Minibinder design against SirA

The target is the sporulation inhibitor of replication protein SirA from Sporolactobacillus.

Target sequence: MRSYHIYLIKDSISEHYFGKEEKLFRLFKDCRSAQDKHLKEVMYRQVCYISHHLDVRRFGMQLQTACSFMPEYTYEDPIHYLKSRRPYSEAVLELRDRELKMTAQGTSDMEVTFFEVLRKLDGHFLAIDFQRRQCAWLNPIKNADFLQSKVDLISRDSVH

Starting minibinder: MKSEKIKKIEKMTDIKDLYNLIQDAEFFFFLDDPDTDKEAIELIIKLAKKFGLSSDKLKEVLEIYKKFKSASLAIYKLVQLVLEDPEKRKEIDS

Modelled complex:
């Protein structure tokens, strides 16, 4: 079973920390695993600073609208399901106040489908796999200014 | 490498100013910590000396740094330990 925690990162944060995802991953990991209540609260304030609080109802309606045409899709508030049989693929997406929790089994087809839907809704979703210690933006090509700077390696225009 | 946040922290002489700075989540941003252990540990020790932290409490702060590799979390713990002194606590409770 694969498990993902997905956060909607604020625009300025995602633009500033593109290419520095390890720092974002460490914050989420340390906040989740912290035992000291005071330190956990401090790290959680940082999580709240860098991410959006989700309107679960309104976001759920947007997600339902985006998915409702698919025969693999079912919905039991606040849980969204994609399931196929040939090949077997299942993804379960639970909406929470600050995160989306997804679990998946079988082939990756259904979880990739949810990722594609989320990517089209907003470009700043960060998906985290805590077990494999991996994270990725669902839309890795959203910062055109970053790509242009990388192409112009010797350019000294530091005004962003 | 010293960020503007590190430079500001190093110049502070009053525990009230450091306490107020670390309450501001927008300014006290963990992601801008020193990149090397040497720089982070030097900053922590400098602040501990400046605010009169005992060696036992300094060891506690350095253990937070070792566990999380975060100078910002260590500094938060440092302020917490400094404020266990009631006289220092009065300085921030106006």

Nothing here is measured: all structures and effects on binding are model predictions.

Trial 1. The starting design, the first parent, receives E26N, F29M, Y76K and Q80E. Its E26 rests on target Y49, F29 on Y17, Y49 and I50, and Y76 on V42, while Q80 grazes H38. The mutations render the binder far less potent in prediction. The variant has no reliable placement on the target. Losing aromatic rings that cover hydrophobic surface is a plausible cause, though no mutation is tested alone.

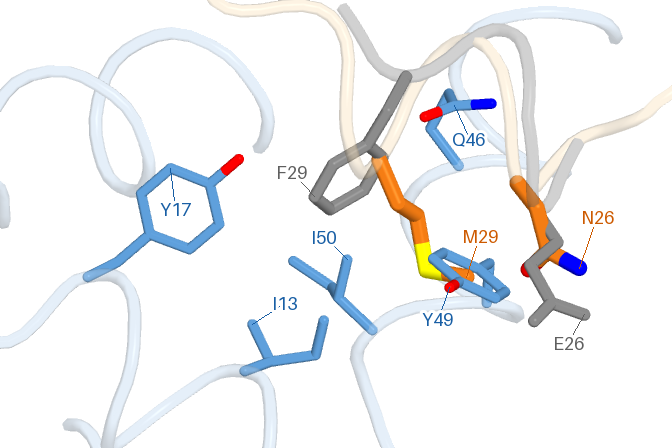
F29M and E26N overlaid on the parent's pose near target Y17, Y49 and I50, with old side chains gray, new ones orange and target residues blue. Dashes in these pictures mark polar contacts in a single prediction; some don't hold up in repeat predictions, and the text doesn't count them.

Trial 2. E26D and F29K alter the binder's contacts with target Y49 and, for F29, also Y17 and I50. Variant vs. the parent: predicted to be much weaker. The model cannot settle on a complex. Lysine probably suits this aromatic and aliphatic patch poorly because its charge is costly to bury, and the shorter aspartate may add to the loss.

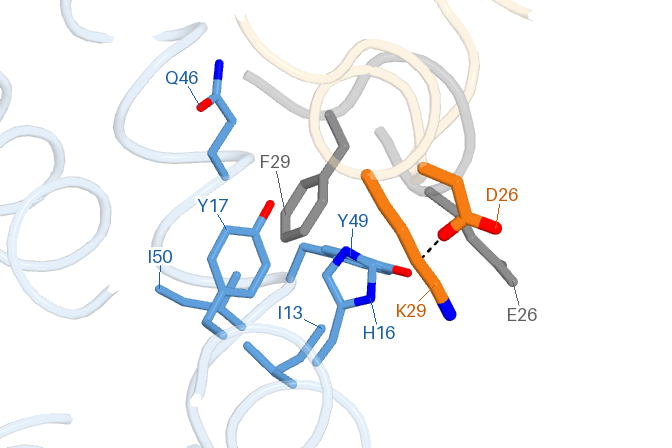
F29K and E26D near target Y17, Y49 and I50.

Trial 3. The mutations are L31I, I64L, L73W and Q80M. In the parent, L31 contacts target Y17 and K23, I64 meets L39, L73 meets M43, and Q80 brushes H38. Predicted binding verdict: sharply worsened. No dependable pose emerges. All the new side chains are hydrophobic, so shape may be the problem, perhaps the bulk of tryptophan beside target M43.

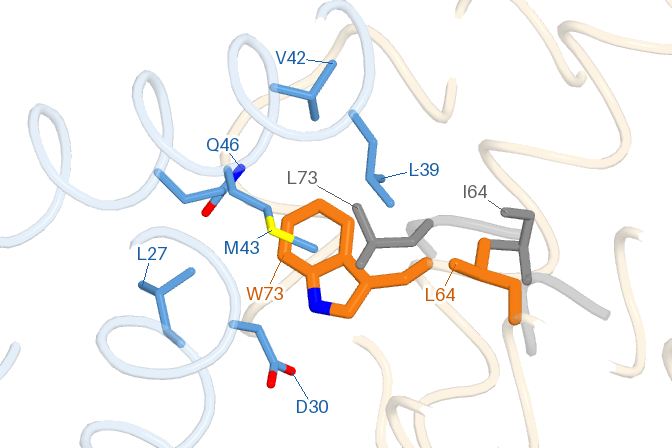
L73W and I64L near target L39, V42 and M43.

Trial 4. A25M and L73A replace an alanine that lies against target Y49, with a backbone hydrogen bond to Q46, and the leucine touching M43. Modelled engagement of the target wanes steeply. The binder's position becomes uncertain. Methionine might crowd the contact, or alanine might leave a gap, but the two effects cannot be separated.

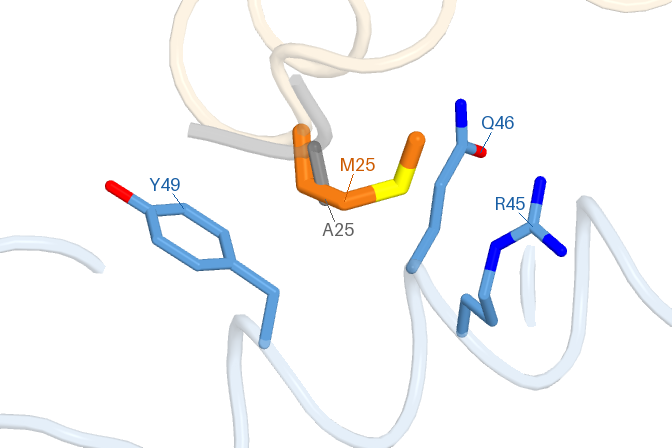
A25M near target R45, Q46 and Y49.

Trial 5. A25D, F68R, L73N and K88F go in together. Binder A25 contacts target Q46 and Y49, F68 lies against D30, L73 touches M43, and K88 has no lasting contact. The set renders the binder more potent in prediction, and the variant becomes the parent. D25 forms a salt bridge with target R45 and still touches Y49. R68 pairs with target D30, contacts M43 and makes a backbone hydrogen bond with R26. N73 meets L39, while F88 stays out of the interface. Binder I22 and F28 also gain contacts with R45, and F28 with Q46. Matching the target's charges probably helps, although the credit belongs to the whole set.

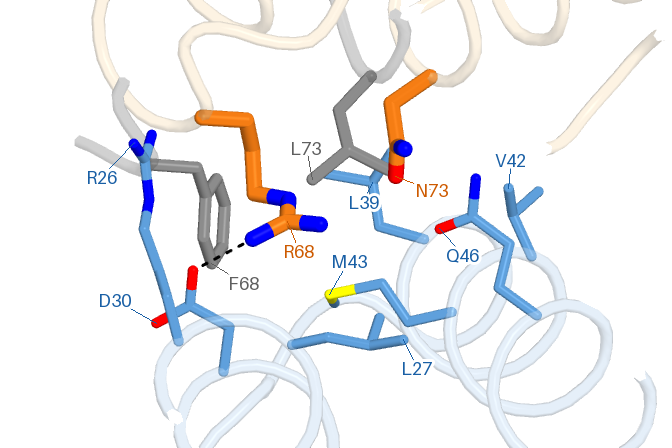
F68R and L73N near target R26, D30, L39 and M43.

Trial 6. The parent receives Q23Y, F29L, R68L and Y76M. Its Q23 has a backbone hydrogen bond with target R45, F29 covers Y17, Q46, Y49 and I50, R68 engages R26, D30 and M43, and Y76 touches V42. Variant vs. the parent: far weaker by prediction. No convincing complex forms. Leucine and methionine preserve hydrophobicity but lack flat rings, and L68 cannot pair with an aspartate; any of these could matter.

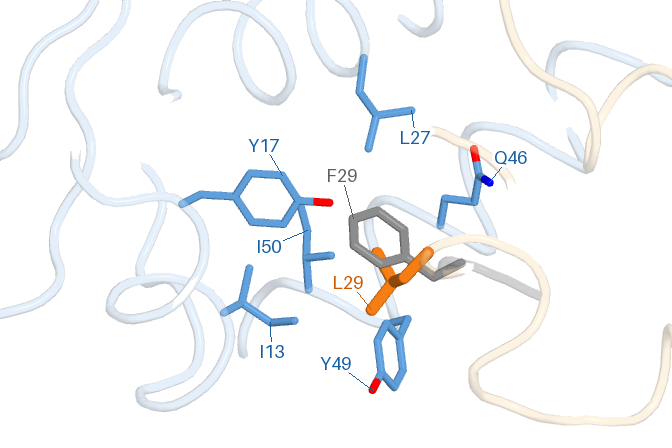
F29L overlaid on the parent's pose near target Y17, Y49 and I50.

Trial 7. F28E and Y76K replace binder rings that both touch target V42, with F28 also meeting R45 and Q46. Computed binding verdict: greatly worsened. The pose is unresolved. Glutamate could in principle pair with R45, but exchanging rings for charges beside the nonpolar V42 likely costs more than it offers.

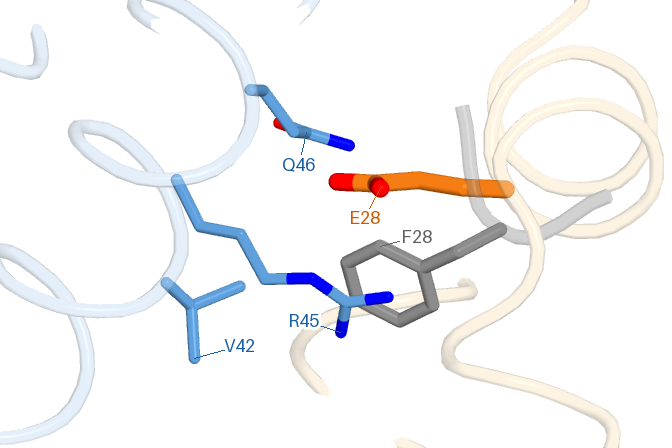
F28E overlaid on the parent's pose near target V42, R45 and Q46.

Trial 8. The mutations are I22L, F28M, I64P and Q80K. Binder I22 has a backbone hydrogen bond with target R45, F28 contacts V42, R45 and Q46, I64 meets L39, and Q80 skims H38. Predicted engagement of the target intensifies, and this variant is the new parent. L22 lies against V42, M28 keeps Q46, P64 has no persistent contact, and K80 forms a salt bridge with target D36. Binder Q23 and D25 settle against R45 and F29 reaches I13, while F30 leaves H16 and S72 loses its hydrogen bond to Q46. The new charge pair and the rearranged packing may together outweigh the losses.

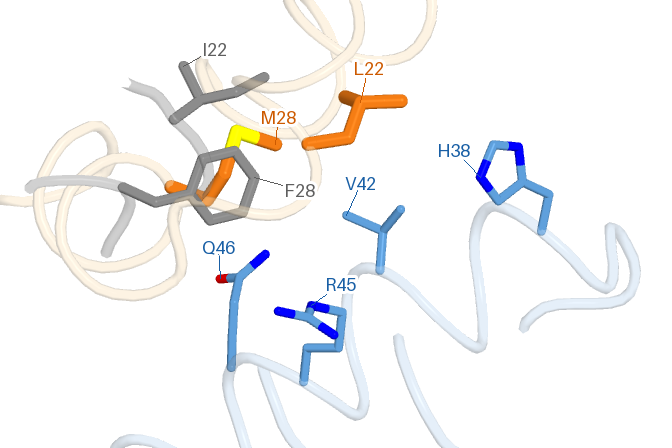
F28M and I22L near target V42, R45 and Q46.

Trial 9. Y19L and D32W change a binder tyrosine resting on target H38 and an aspartate at the fringe of K23. The pair renders the binder much less potent in the model. W32 contacts target Y17, L24 and L27, but L19 loses H38 and the pose shifts. Binder D25 no longer lies against R45, and F30 leaves Y17 and Y49. The tryptophan may gain its contacts by displacing more useful ones.

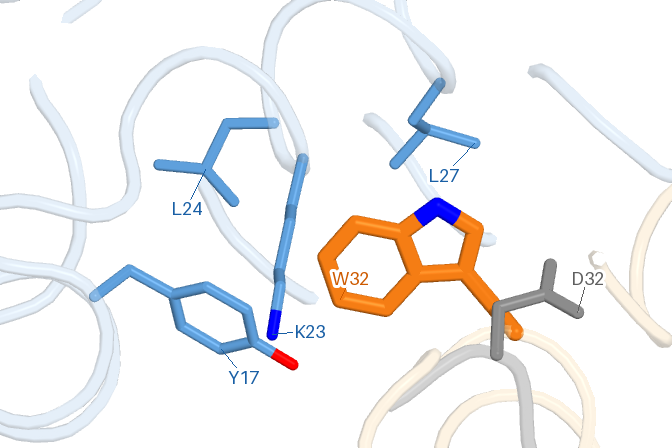
D32W near target Y17, K23, L24 and L27.

Trial 10. F30G and Y76F are next. Binder F30 covers target I13, Y17 and Y49, while Y76 hydrogen-bonds to D36 and lies along D36, H38 and L39. Variant vs. the parent: expected to be far weaker. The pose moves, leaving G30 only grazing target K23 and F76 against V42. Binder L22 gains a backbone hydrogen bond with R45 as Q23 loses its packing there. Removing the ring at 30 and the hydroxyl at 76 probably loosens both ends of the site, and glycine may also destabilize the helix.

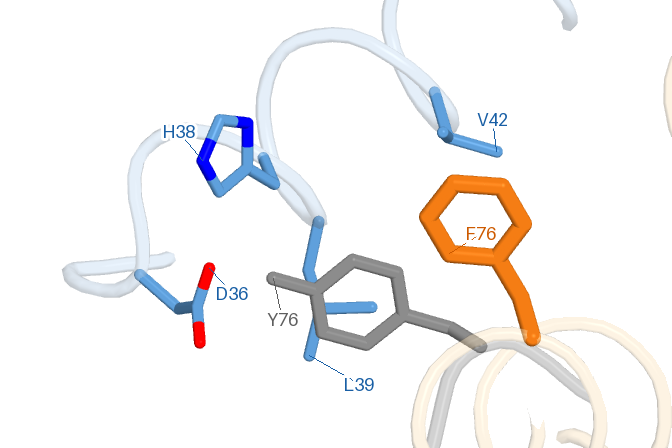
Y76F near target D36, H38, L39 and V42.

Trial 11. M28H and R68E replace the binder methionine touching target Q46 and the arginine that pairs with D30 while sitting near the like-charged K29. Predicted binding verdict: heavily worsened. The model finds no trustworthy arrangement. Glutamate might suit target K29, but repulsion from D30 could dominate; the histidine's share is unknown.

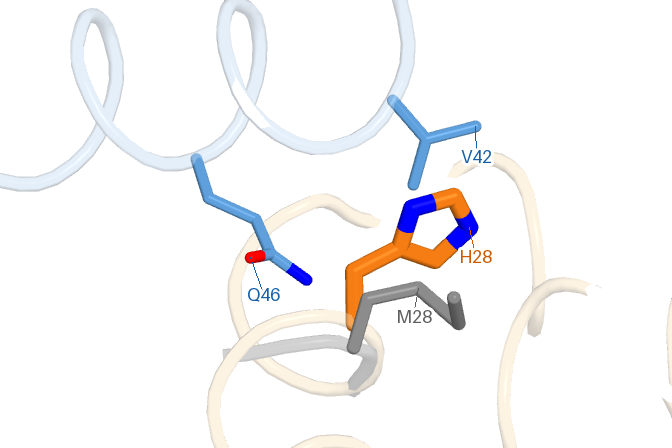
M28H near target V42 and Q46.

Trial 12. The parent receives Q23R, F29V, F30K and D35S. Its Q23 contacts target R45, and D35 pairs with K20. F29 spans target I13, Y17, L24, L27, Y49 and I50, with a backbone hydrogen bond to K23, and F30 shares I13, Y17 and Y49. Computed engagement of the target wanes severely. The binder adopts a different pose, with R23 bridging to target E41 but close to the positive R45. V29 touches I13, H16 and Y49, with a backbone hydrogen bond to H16, while K30 and S35 hold no stable contacts. Losing both phenylalanines likely unseats the binder from the hydrophobic patch.

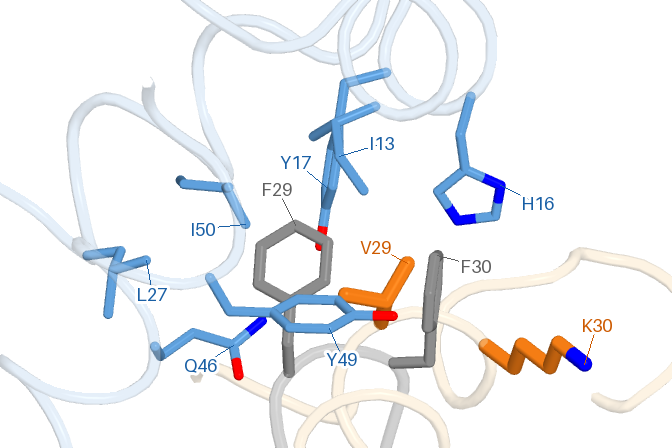
F29V and F30K near target I13, H16, Y17 and Y49.

Trial 13. The mutations are Q23R and N73Q. Binder Q23 lies against target R45 with a backbone hydrogen bond, and N73 only skims D30, L39 and M43. The pair renders the binder more potent in prediction and is carried forward. R23 keeps the same contacts with R45. Q73 hydrogen-bonds to target D30 and rests on M43, while binder R68 loses its salt bridge to D30. Glutamine's extra methylene may supply the reach that asparagine lacks, though neither mutation is isolated. The result also suggests that Q23R alone does not explain trial 12.

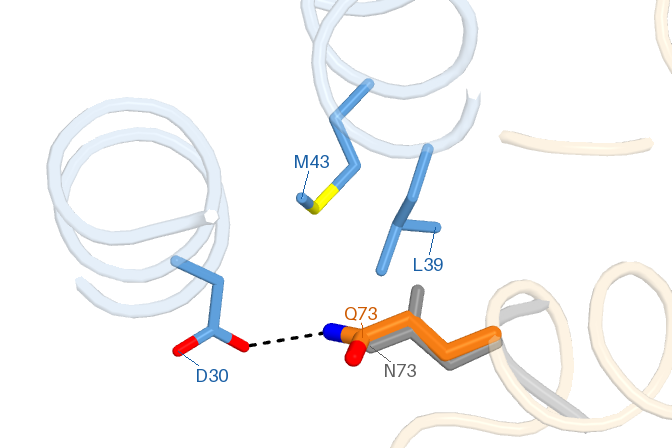
N73Q near target D30, L39 and M43.

Trial 14. L22Q, F29I, D35Q and S72E are combined. Binder L22 lightly touches target H38, V42 and R45, F29 fills the patch around Y17 and Y49, D35 pairs with K20, and S72 grazes Q46. Variant vs. the parent: predicted to be much weaker. Its placement is unreliable. Branched isoleucine probably cannot cover the same surface as phenylalanine, and neutral glutamine cannot keep the salt bridge.

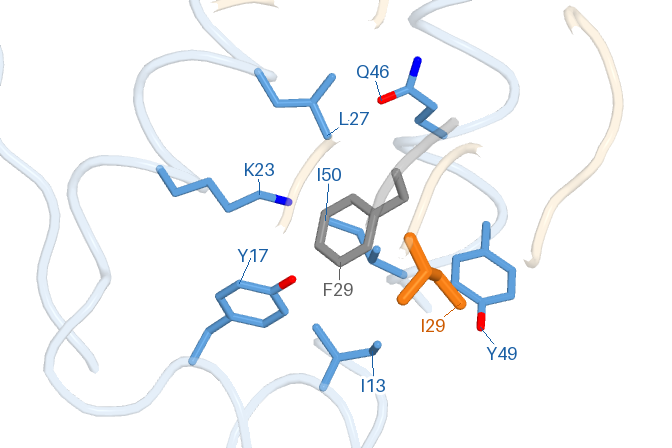
F29I overlaid on the parent's pose near target Y17, Y49 and I50.

Trial 15. The mutations are D25E, F29A, D33E and K80R. Binder D25 pairs with target R45 and touches Y49, F29 occupies the hydrophobic patch, D33 hydrogen-bonds to H16 and Y17, and K80 pairs with D36. Modelled binding verdict: drastically worsened. No pose is well supported. Stripping the ring from position 29 is the obvious suspect, but the other mutations, while preserving charge, may also misplace it.

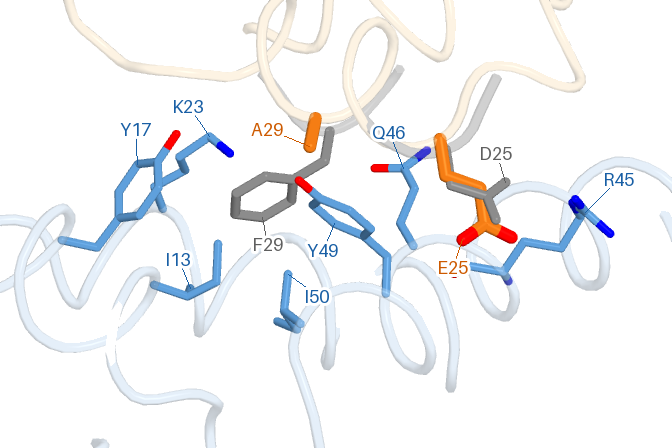
F29A and D25E overlaid on the parent's pose near target Y17, R45 and Y49.

Trial 16. D25E and M28F alter the binder aspartate that contacts target R45 and Y49 and the methionine against Q46. Predicted engagement of the target wanes greatly. E25 touches R45, Q46 and Y49 but forms no salt bridge, and F28 hardly reaches Q46. Binder D33 loses its hydrogen bond to Y17, and R23 comes near the like-charged R45. New contacts, from binder D32 to target K23 and from R68 to D30, do not compensate. Glutamate may be too long to pair with R45; phenylalanine at 28, present in earlier parents, is harder to blame.

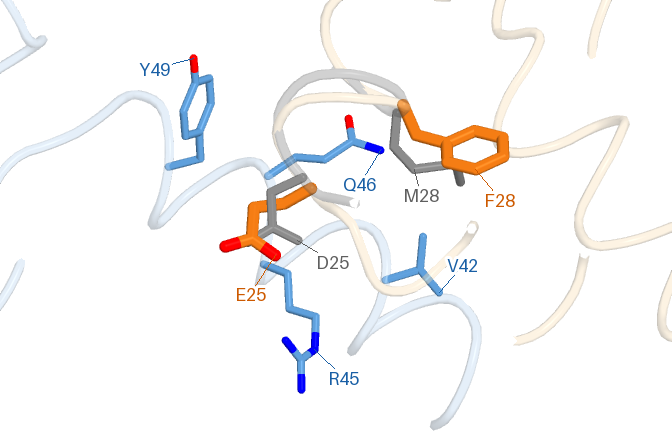
D25E and M28F near target R45, Q46 and Y49.

The best design comes from trial 13 and retains the mutations of trials 5 and 8. It has a confidently modelled interface and is predicted to bind far better than the start.

Final minibinder: MKSEKIKKIEKMTDIKDLYNLLRDDEFMFFLDDPDTDKEAIELIIKLAKKFGLSSDKLKEVLEPYKKRKSASQAIYKLVKLVLEDPEFRKEIDS

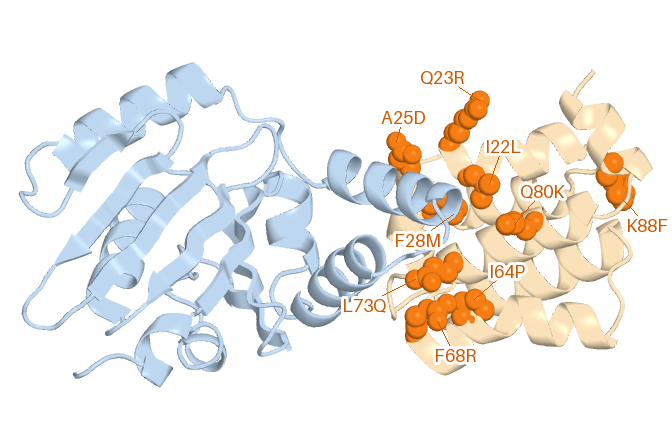
The final complex, with the target pale blue, the binder pale orange and side chains that differ from the start as orange spheres.

For SirA, the predictions favor an aromatic core surrounded by well-placed polar partners, with the caveat that every trial combines mutations. Binder F29 covers target I13, Y17, L24, L27, Y49 and I50, supported by F30 on Y17 and Y49. Y76 lies along target H38, L39 and V42 and hydrogen-bonds to D36. Every variant replacing one of these rings fares far worse in the model.

Around that core, the predictions favor binder aspartates at 25 for target R45, at 33 for H16 and Y17, and at 35 for K20. They also favor lysine at 80 for target D36 and glutamine at 73 for D30 and M43. Binder R23, E26 and M28 complete the contact with target R45, Y49 and Q46, respectively. The changes to avoid, by prediction, are small, aliphatic or charged substitutes for the core rings, a longer acid at 25, an acid at 68 facing target D30, and added bulk that comes at the cost of the established pose.